Target, single-stranded DNA-binding protein: MNETMVCVVGNVATQPVCRELSTGSSARFRLAVTSRYWDREKNEWTDGHTNFFTVWARRTLAANVASSVSLGDPVVVQGRLKVRTEQRDGQSWASADVDAVAIGHDLSRGTSAFRRTPRGEAPGADRSPSQPEPAWETPPPGERLDPASELRPEPAGVT

Starting minibinder: SSEGEYRAIPARLLRVIPAANRYMLRLLRQGISISETEAAIKRFLRERGAPMKKVFVLPSFDDHGRDSLEIALIN

Predicted starting complex, target first:
């Protein structure tokens, strides 16, 4: 209740560190968000201020971060923001921490290969049926295509 | 299973980060400023084939321990 939910888009600035705690897996990394502005004198885009967030992931998300997210990756992080003020050597330091609910690669900046998380890593693990999957990616012969007239590519990295 | 080529960390960068951290700590112990240390780390990485757009030296706060410093990188 009264949590500050944020969606933060940036680049992974440190290699994620994963630890096993009594409460499950935990992963941490720094996220850098750099503003950009047009420099009229140089006639070019210039980097402005960089905001740093500390992103925390727990349990299953932590393990998936450790396997999927690396230094430099463009990511989107959704989660709960906590701003902390720390005193160090007579100076005030502010830290923006995000307890992540979801993390994904920013597909405006590149592609990503998705693999579904197996539950409990058990072979042949049962998965409760969710909603039926729509069949829009493989139209039947003679079916009218969507107005965009698109075909779904097969994963290219297999061939 | 094959690793996604879009998720691979450049092996060169991963190999040099520990040395960059040690260099950072040495410079700071000598009284070199944060900004000068950041510039020195940026050059250090470039000379080792891992150029970075920006380098930052940030405080890293631990839940249970003394604070430390870490290098944050923007490619």
């Amino acid at each position: 209740m009264n949590e500050t939910m944020v969606c933060v888009v940036g680049n992974v600035a440190t290699q994620p560190v994963c630890r096993e705690l009594s409460t499950g897996s935990s992963a941490r990394f720094r996220l850098a968000v750099t503003s950009r502005y047009w420099d009229r004198e140089k006639n070019e885009w210039t980097d402005g201020h960089t905001n740093f967030f500390t992103v925390w992931a727990r349990r299953t998300l932590a393990a998936n971060v450790a396997s999927s997210v690396s230094l430099g990756d463009p990511v989107v992080v959704q989660g709960r923001l906590k701003v902390r003020t720390e005193q160090r050597d007579g100076q005030s330091w502010a830290s923006a921490d995000v307890d992540a609910v979801a993390i994904g690669h920013d597909l405006s900046r590149g592609t990503s290969a998705f693999r579904r998380t197996p539950r409990g890593e058990a072979p042949g693990a049962d998965r409760s049926p969710s909603q039926p999957e729509p069949a829009w990616e493989t139209p039947p012969p003679g079916e009218r295509l969507d107005p965009a007239s698109e075909l779904r590519p097969e994963p290219a990295g297999v061939t | 299973s094959s690793e996604g080529e879009y998720r691979a960390i450049p092996a060169r960068l991963l190999r040099v980060i520990p040395a960059a951290n040690r260099y950072m700590l040495r410079l700071l112990r000598q009284g070199i400023s944060i900004s000068e240390t950041e510039a020195a780390i940026k050059r250090f990485l470039r000379e080792r084939g891992a150029p970075m757009k920006k380098v930052f030296v940030l405080p890293s706060f631990d839940d249970h321990g003394r604070d430390s410093l870490e290098i944050a990188l923007i490619n």

The site was a stretch of target strands and adjoining loops, with nonpolar surface at Ala32, Phe52, Leu71 and Trp93, positive charges at Arg28, Arg30 and Arg88, and a negative charge at Asp47. The binder met it with two strands and its first helix. All structures and binding effects here were computed, and none was measured. Each step made replacements in the working design, the best binder up to that point.

## Step 1

Leu58→Asp + Phe61→Glu changed a leucine resting on target Arg30 and Phe52 and a phenylalanine against target Glu86. The model said the pair greatly weakened the interface, and it was dropped. No reliable pose emerged. Plausibly, carboxylates suited neither the aromatic ring of target Phe52 nor the negative charge of Glu86.

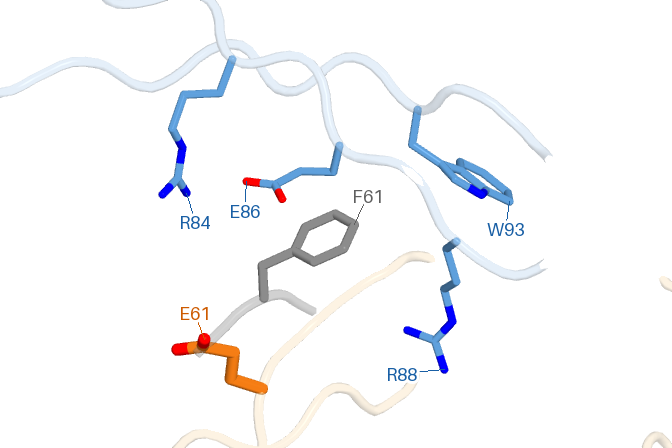
Phe61→Glu laid onto the earlier pose, with the old side chain gray, the new one orange, and target Arg84, Glu86, Arg88 and Trp93 blue. In every panel, a dashed line is a polar contact in that particular model; a bond that most other predictions lack is treated as absent in the text.

## Step 2

In Arg7→Met + Lys54→Leu, the helix arginine had no stable target partner, and the strand lysine grazed target Asp47 and Gly48. Predicted association seemed to deteriorate sharply, so neither was kept. The variant could not be placed with confidence, and the sparse original contacts did not explain so large a loss.

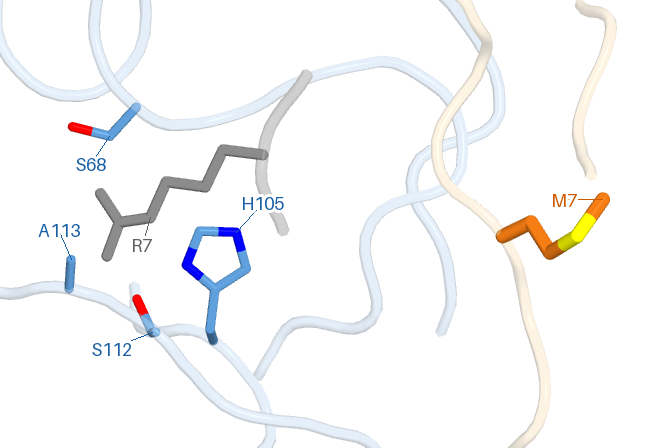
Arg7→Met laid onto the earlier pose, with target Ser68, His105, Ser112 and Ala113.

## Step 3

Pro10→Met + Lys53→Arg replaced a helix proline without lasting target contact and a lysine salt-bridged to target Asp47, close to target Arg36. The variant was probably the stronger binder, by prediction, and became the working design. Neither new residue held a steady contact, but the pose shifted, bringing binder Ala72, Ile74 and Asn75 onto target Ala13, Phe52 and Asn11, respectively. Removing proline may have steadied the helix, though its effect was not isolated.

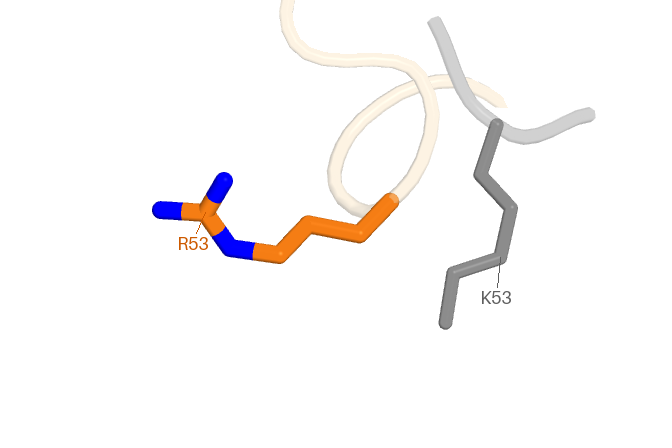
Lys53→Arg, with the old binder laid onto the new pose.

## Step 4

Phe56→His + Leu58→Pro altered two first-strand residues covering target Phe52, the leucine also meeting Arg30. This form performed worse than the working design in the model and was set aside. His56 still reached target Phe52, but Pro58 lost both contacts, and binder Pro59 lost its backbone hydrogen bond to target Arg30. Consecutive prolines may have distorted the strand.

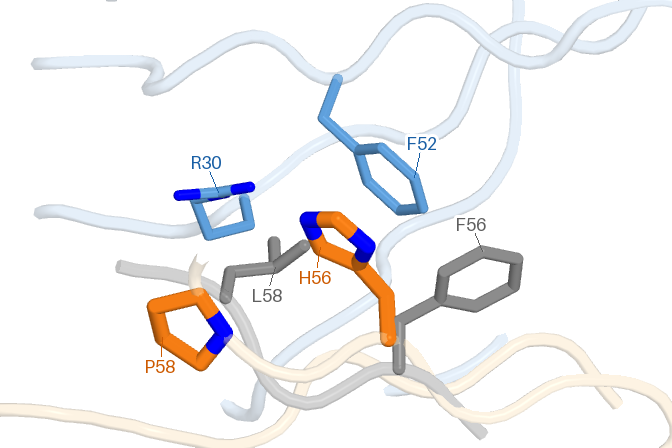
Phe56→His + Leu58→Pro beside target Arg30 and Phe52.

## Step 5

Before Ser60→Trp + Leu73→Val, the serine brushed target Arg28, Arg30 and Arg88, while the leucine touched target Leu71 and shared a backbone hydrogen bond with Ala13. In a word, the prediction was better, and both were carried forward. Trp60 lay against target Arg28 and Trp56, Val73 preserved the leucine's contacts, and the binder helix settled onto target Leu71 and Gln15. Either the broad indole ring or the shifted helix could have helped.

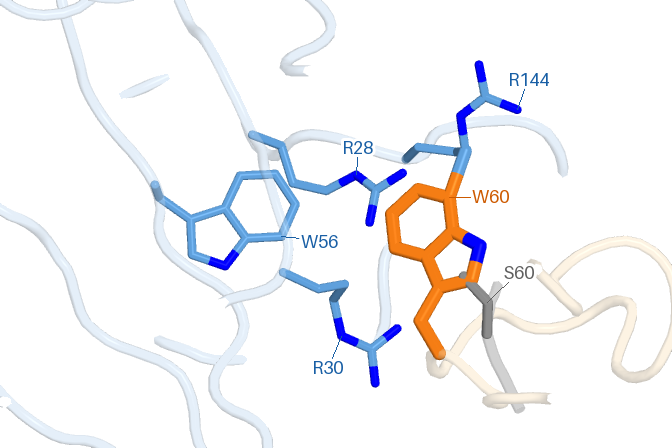
Ser60→Trp with target Arg28, Arg30, Trp56 and Arg144.

## Step 6

Asp62→Gln + Glu70→Gln neutralized an aspartate that scarcely reached target Thr138 and a second-strand glutamate bridging target Arg28 and Arg30. The expected effect on affinity was detrimental, and the working design stood. Gln62 only skimmed target Arg84 and Glu86, while Gln70 hydrogen-bonded to target Arg30. Trading salt bridges for a neutral hydrogen bond was the likely cost.

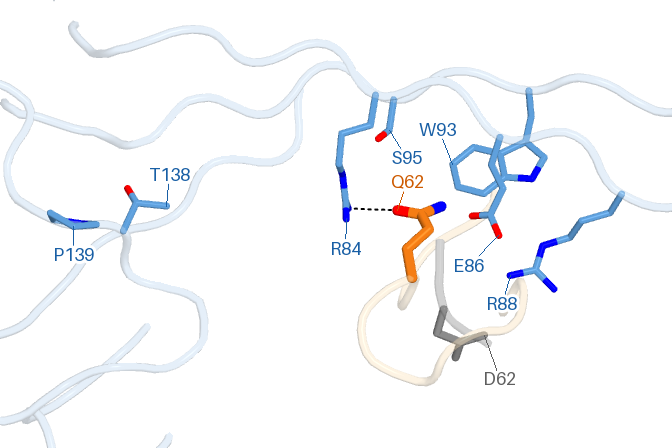
Asp62→Gln with target Arg84, Glu86 and Thr138.

## Step 7

Trp60→Tyr + Arg66→Val changed the ring lying on target Arg28 and Trp56 and an arginine with no persistent target contact. The model indicated a weaker interface, and the pair was discarded. Tyr60 retained only target Arg28, while Val66 engaged target Glu86, Arg88 and Trp93. The shifted pose lost helix contacts with target Leu71 and Gln15 and a bridge from binder Arg53 to target Asp47, which perhaps outweighed the gains.

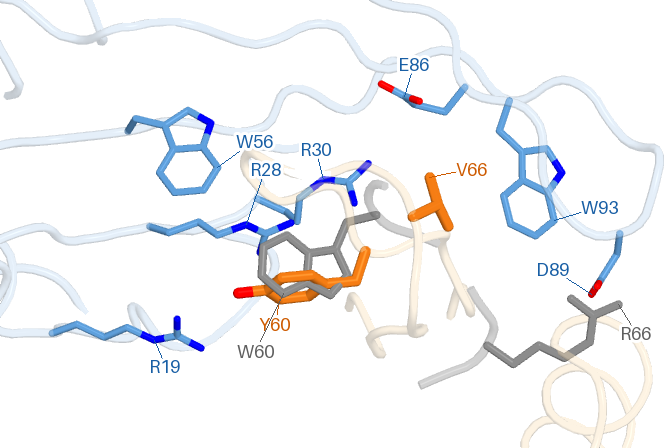
Trp60→Tyr + Arg66→Val with target Arg28, Trp56, Glu86 and Trp93.

## Step 8

Tyr6→Phe + Arg53→Glu replaced a helix tyrosine lightly touching target Leu71 and Gly72 and the arginine paired with target Asp47. Modelled association seemed to deteriorate severely, so neither was retained. Phe6 met target Gly72, but Glu53 found no partner, and packing on target Leu71 and Gln15 diminished. The charge reversal probably turned attraction to target Asp47 into repulsion.

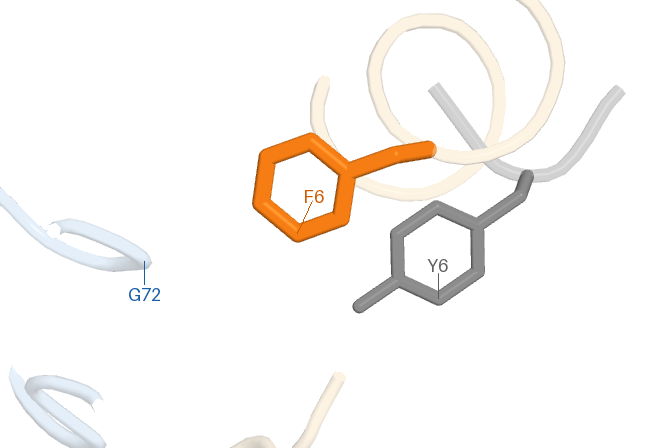
Tyr6→Phe near target Gly72, with the old binder laid onto the new pose.

## Step 9

Leu58→Phe + Glu70→Arg enlarged the residue over target Arg30 and Phe52 and reversed the charge facing target Arg28 and Arg30. Versus the working design, this was predicted to be a much weaker binder, and it was dropped. The pose moved, Phe58 exchanged target Phe52 for Thr14, and Arg70 held no contact. A positive side chain was presumably repelled by the target arginines.

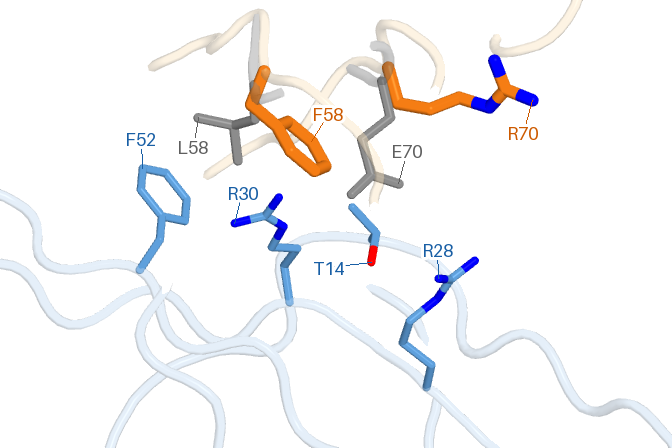
Leu58→Phe + Glu70→Arg with target Thr14, Arg28, Arg30 and Phe52.

## Step 10

Leu58→Lys + Ile74→Val changed the leucine on target Arg30 and Phe52 and an isoleucine on target Ala32. In the computation, this form performed far worse than the working design and was not kept. Lys58 maintained the packing but brought positive charge beside target Arg30, and the shorter Val74 hardly reached target Ala32. Repulsion and looser packing may both have contributed.

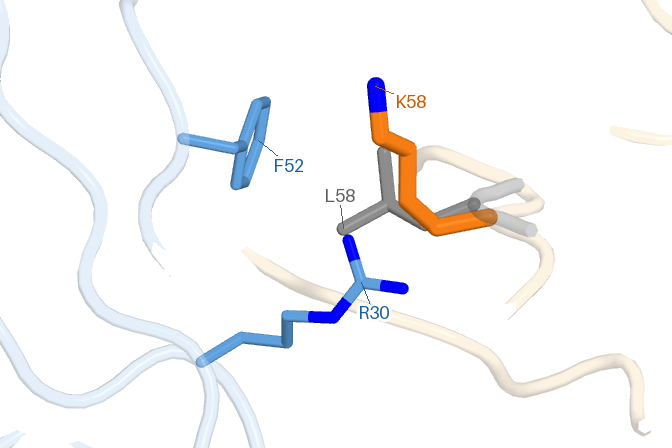
Leu58→Lys beside target Arg30 and Phe52.

## Step 11

Phe61→Tyr + Leu69→Tyr involved a ring against target Glu86 and Trp93 and a second-strand leucine with no regular target partner. The one-word computed verdict was better, and both entered the working design. Tyr61 kept those contacts, added target Arg88 and hydrogen-bonded to Trp93, while Tyr69 remained unengaged. The added hydroxyl at 61 may have helped, though Tyr69 could have acted through the binder's fold.

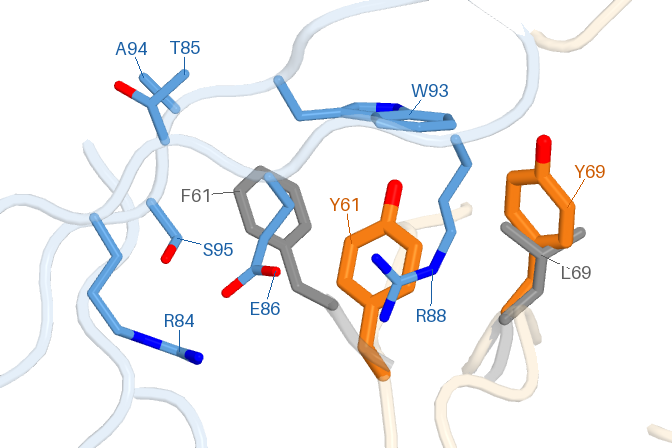
Phe61→Tyr + Leu69→Tyr with target Glu86, Arg88 and Trp93.

## Step 12

Trp60→Ser + Tyr61→Lys removed a tryptophan that by now only grazed target Arg28 and Arg30, and the tyrosine contacting target Glu86, Arg88 and Trp93. The predicted effect on affinity was beneficial, and both were adopted. Ser60 hydrogen-bonded to target Arg28, and binder Ser60 and Ser68 made backbone hydrogen bonds with target Arg88. Shedding the rings may have let the strands seat differently, offsetting the like charge of Lys61 near that arginine.

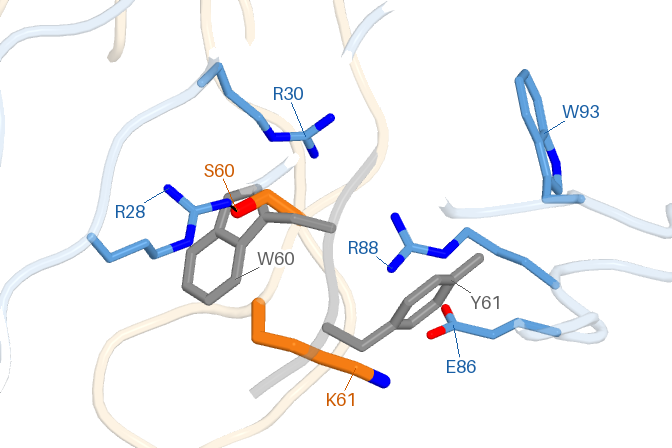
Trp60→Ser + Tyr61→Lys with target Arg28, Glu86, Arg88 and Trp93.

## Step 13

Tyr6→Ser + Phe56→Leu replaced a ring brushing target Leu71 and Gly72 and another resting on target Phe52. The model said the interface weakened, so the working design stayed. Ser6 made no stable contact, Leu56 still met target Phe52, and binder Lys54 traded a salt bridge with target Asp47 for a hydrogen bond to Thr50. Leucine may have matched the target's ring less well than phenylalanine had.

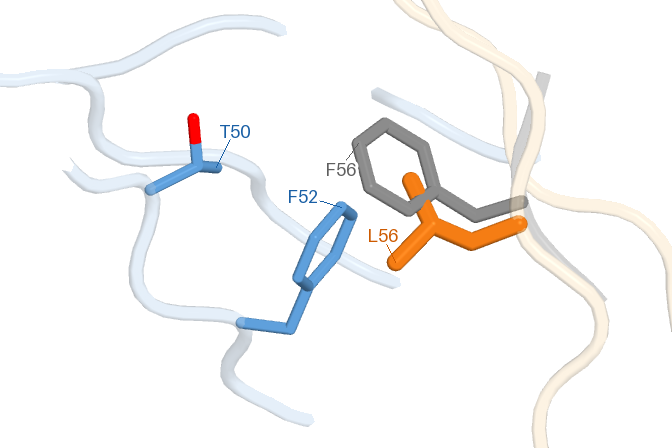
Phe56→Leu beside target Thr50 and Phe52.

## Step 14

Arg53→His + Asp63→Ser changed a strand residue salt-bridged to target Asp47 and a loop residue salt-bridged to target Arg19. Predicted association seemed to hold, and the working design was left unchanged. His53 hydrogen-bonded to target Asp47, while Ser63 disengaged. Apparently neither bridge was essential, perhaps because binder Lys54 still paired with that aspartate.

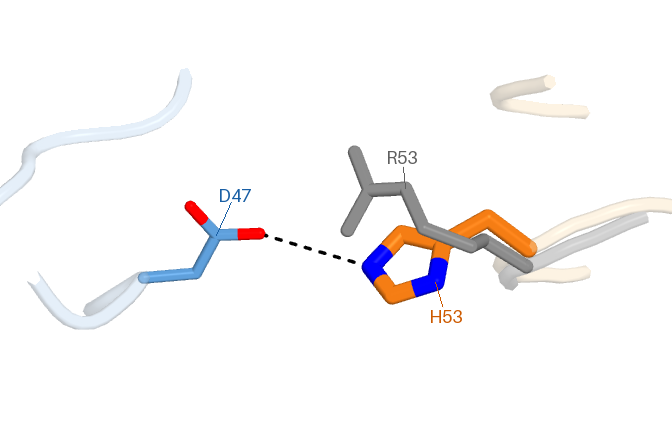
Arg53→His beside target Asp47.

## Step 15

Tyr6→His + Leu58→Phe altered the tyrosine skimming target Leu71 and Gly72 and the leucine on target Arg30 and Phe52. As modelled, the variant was probably the weaker binder, and it was set aside. His6 lacked a steady contact, Phe58 retained both partners, and binder Lys54 lost its bridge to target Asp47. The larger ring at 58 may have fitted poorly, but the replacements could not be separated.

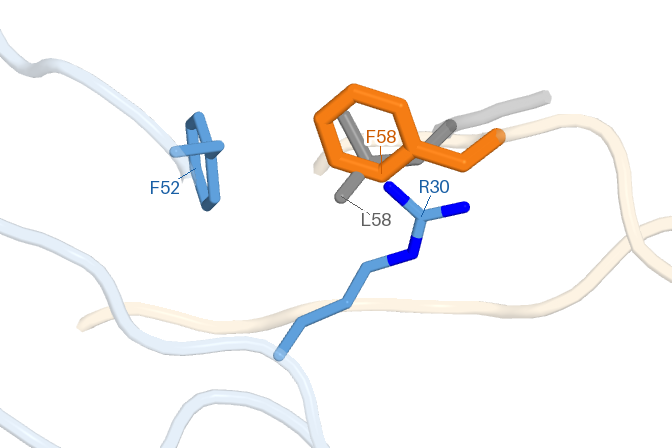
Leu58→Phe beside target Arg30 and Phe52.

## Step 16

Asp67→His + Ile74→Trp replaced an aspartate salt-bridged to target Arg88 and the isoleucine on target Ala32. This form was predicted to perform on a par with the working design and was not adopted. His67 still lay against target Arg88 and hydrogen-bonded to the target Gln87 backbone. Trp74 spread across target Asn11, Ala13, Ala32, Thr50 and Phe52. Wider packing may have balanced the lost salt bridge.

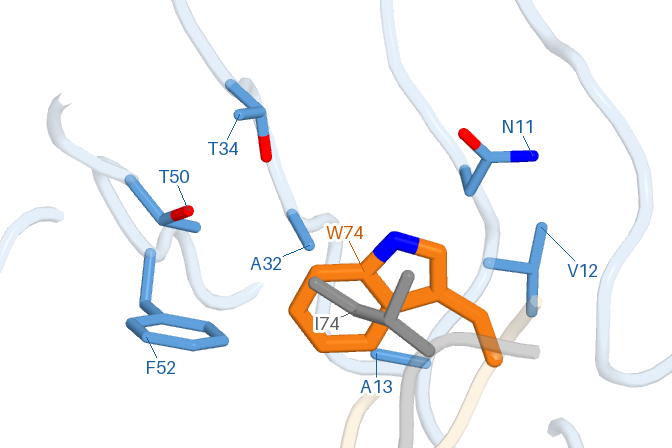
Ile74→Trp with target Asn11, Ala13, Ala32, Thr50 and Phe52.

## Final design

The best design came from step 12 and was predicted to bind far better than the start. It carried Pro10→Met + Lys53→Arg + Phe61→Lys + Leu69→Tyr + Leu73→Val, with position 60 back at serine.

Final sequence: SSEGEYRAIMARLLRVIPAANRYMLRLLRQGISISETEAAIKRFLRERGAPMRKVFVLPSKDDHGRDSYEIAVIN

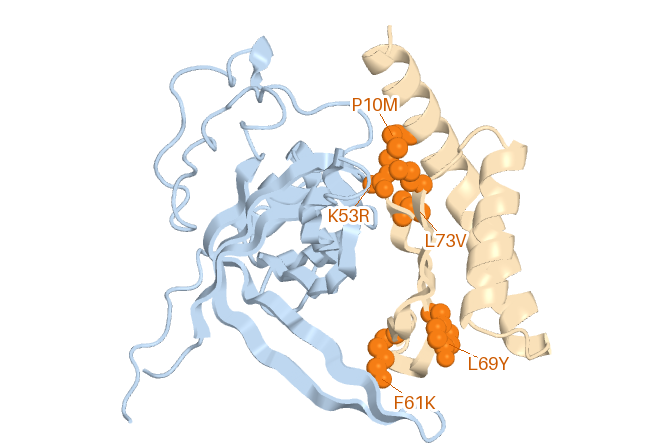
The final complex, with the target pale blue, the binder pale orange and side chains differing from the start as orange spheres.

## What the predictions favored

Replacements always came in pairs, so preferences at single positions were inferences. The predictions favored nonpolar cover for target Phe52, with phenylalanine at binder position 56, leucine at 58 and alanine at 72. Binder Met10, Leu13 and Val73 covered target Leu71, and position 74 accommodated isoleucine or tryptophan over target Ala32.

Around this patch, they favored glutamate at binder position 70 facing target Arg28 and Arg30, a positive or hydrogen-bonding residue at 53 facing target Asp47, and backbone hydrogen bonds with target Ala13, Arg30 and Arg88. Binder positions 60 and 61 depended on context and did not require rings.

The changes to avoid in the binder were charge, proline or a larger ring at 58, loss of the acid at 70, and an acid at 53. Variants that gave up Tyr6, Lys54 or Phe56 also fared worse in prediction.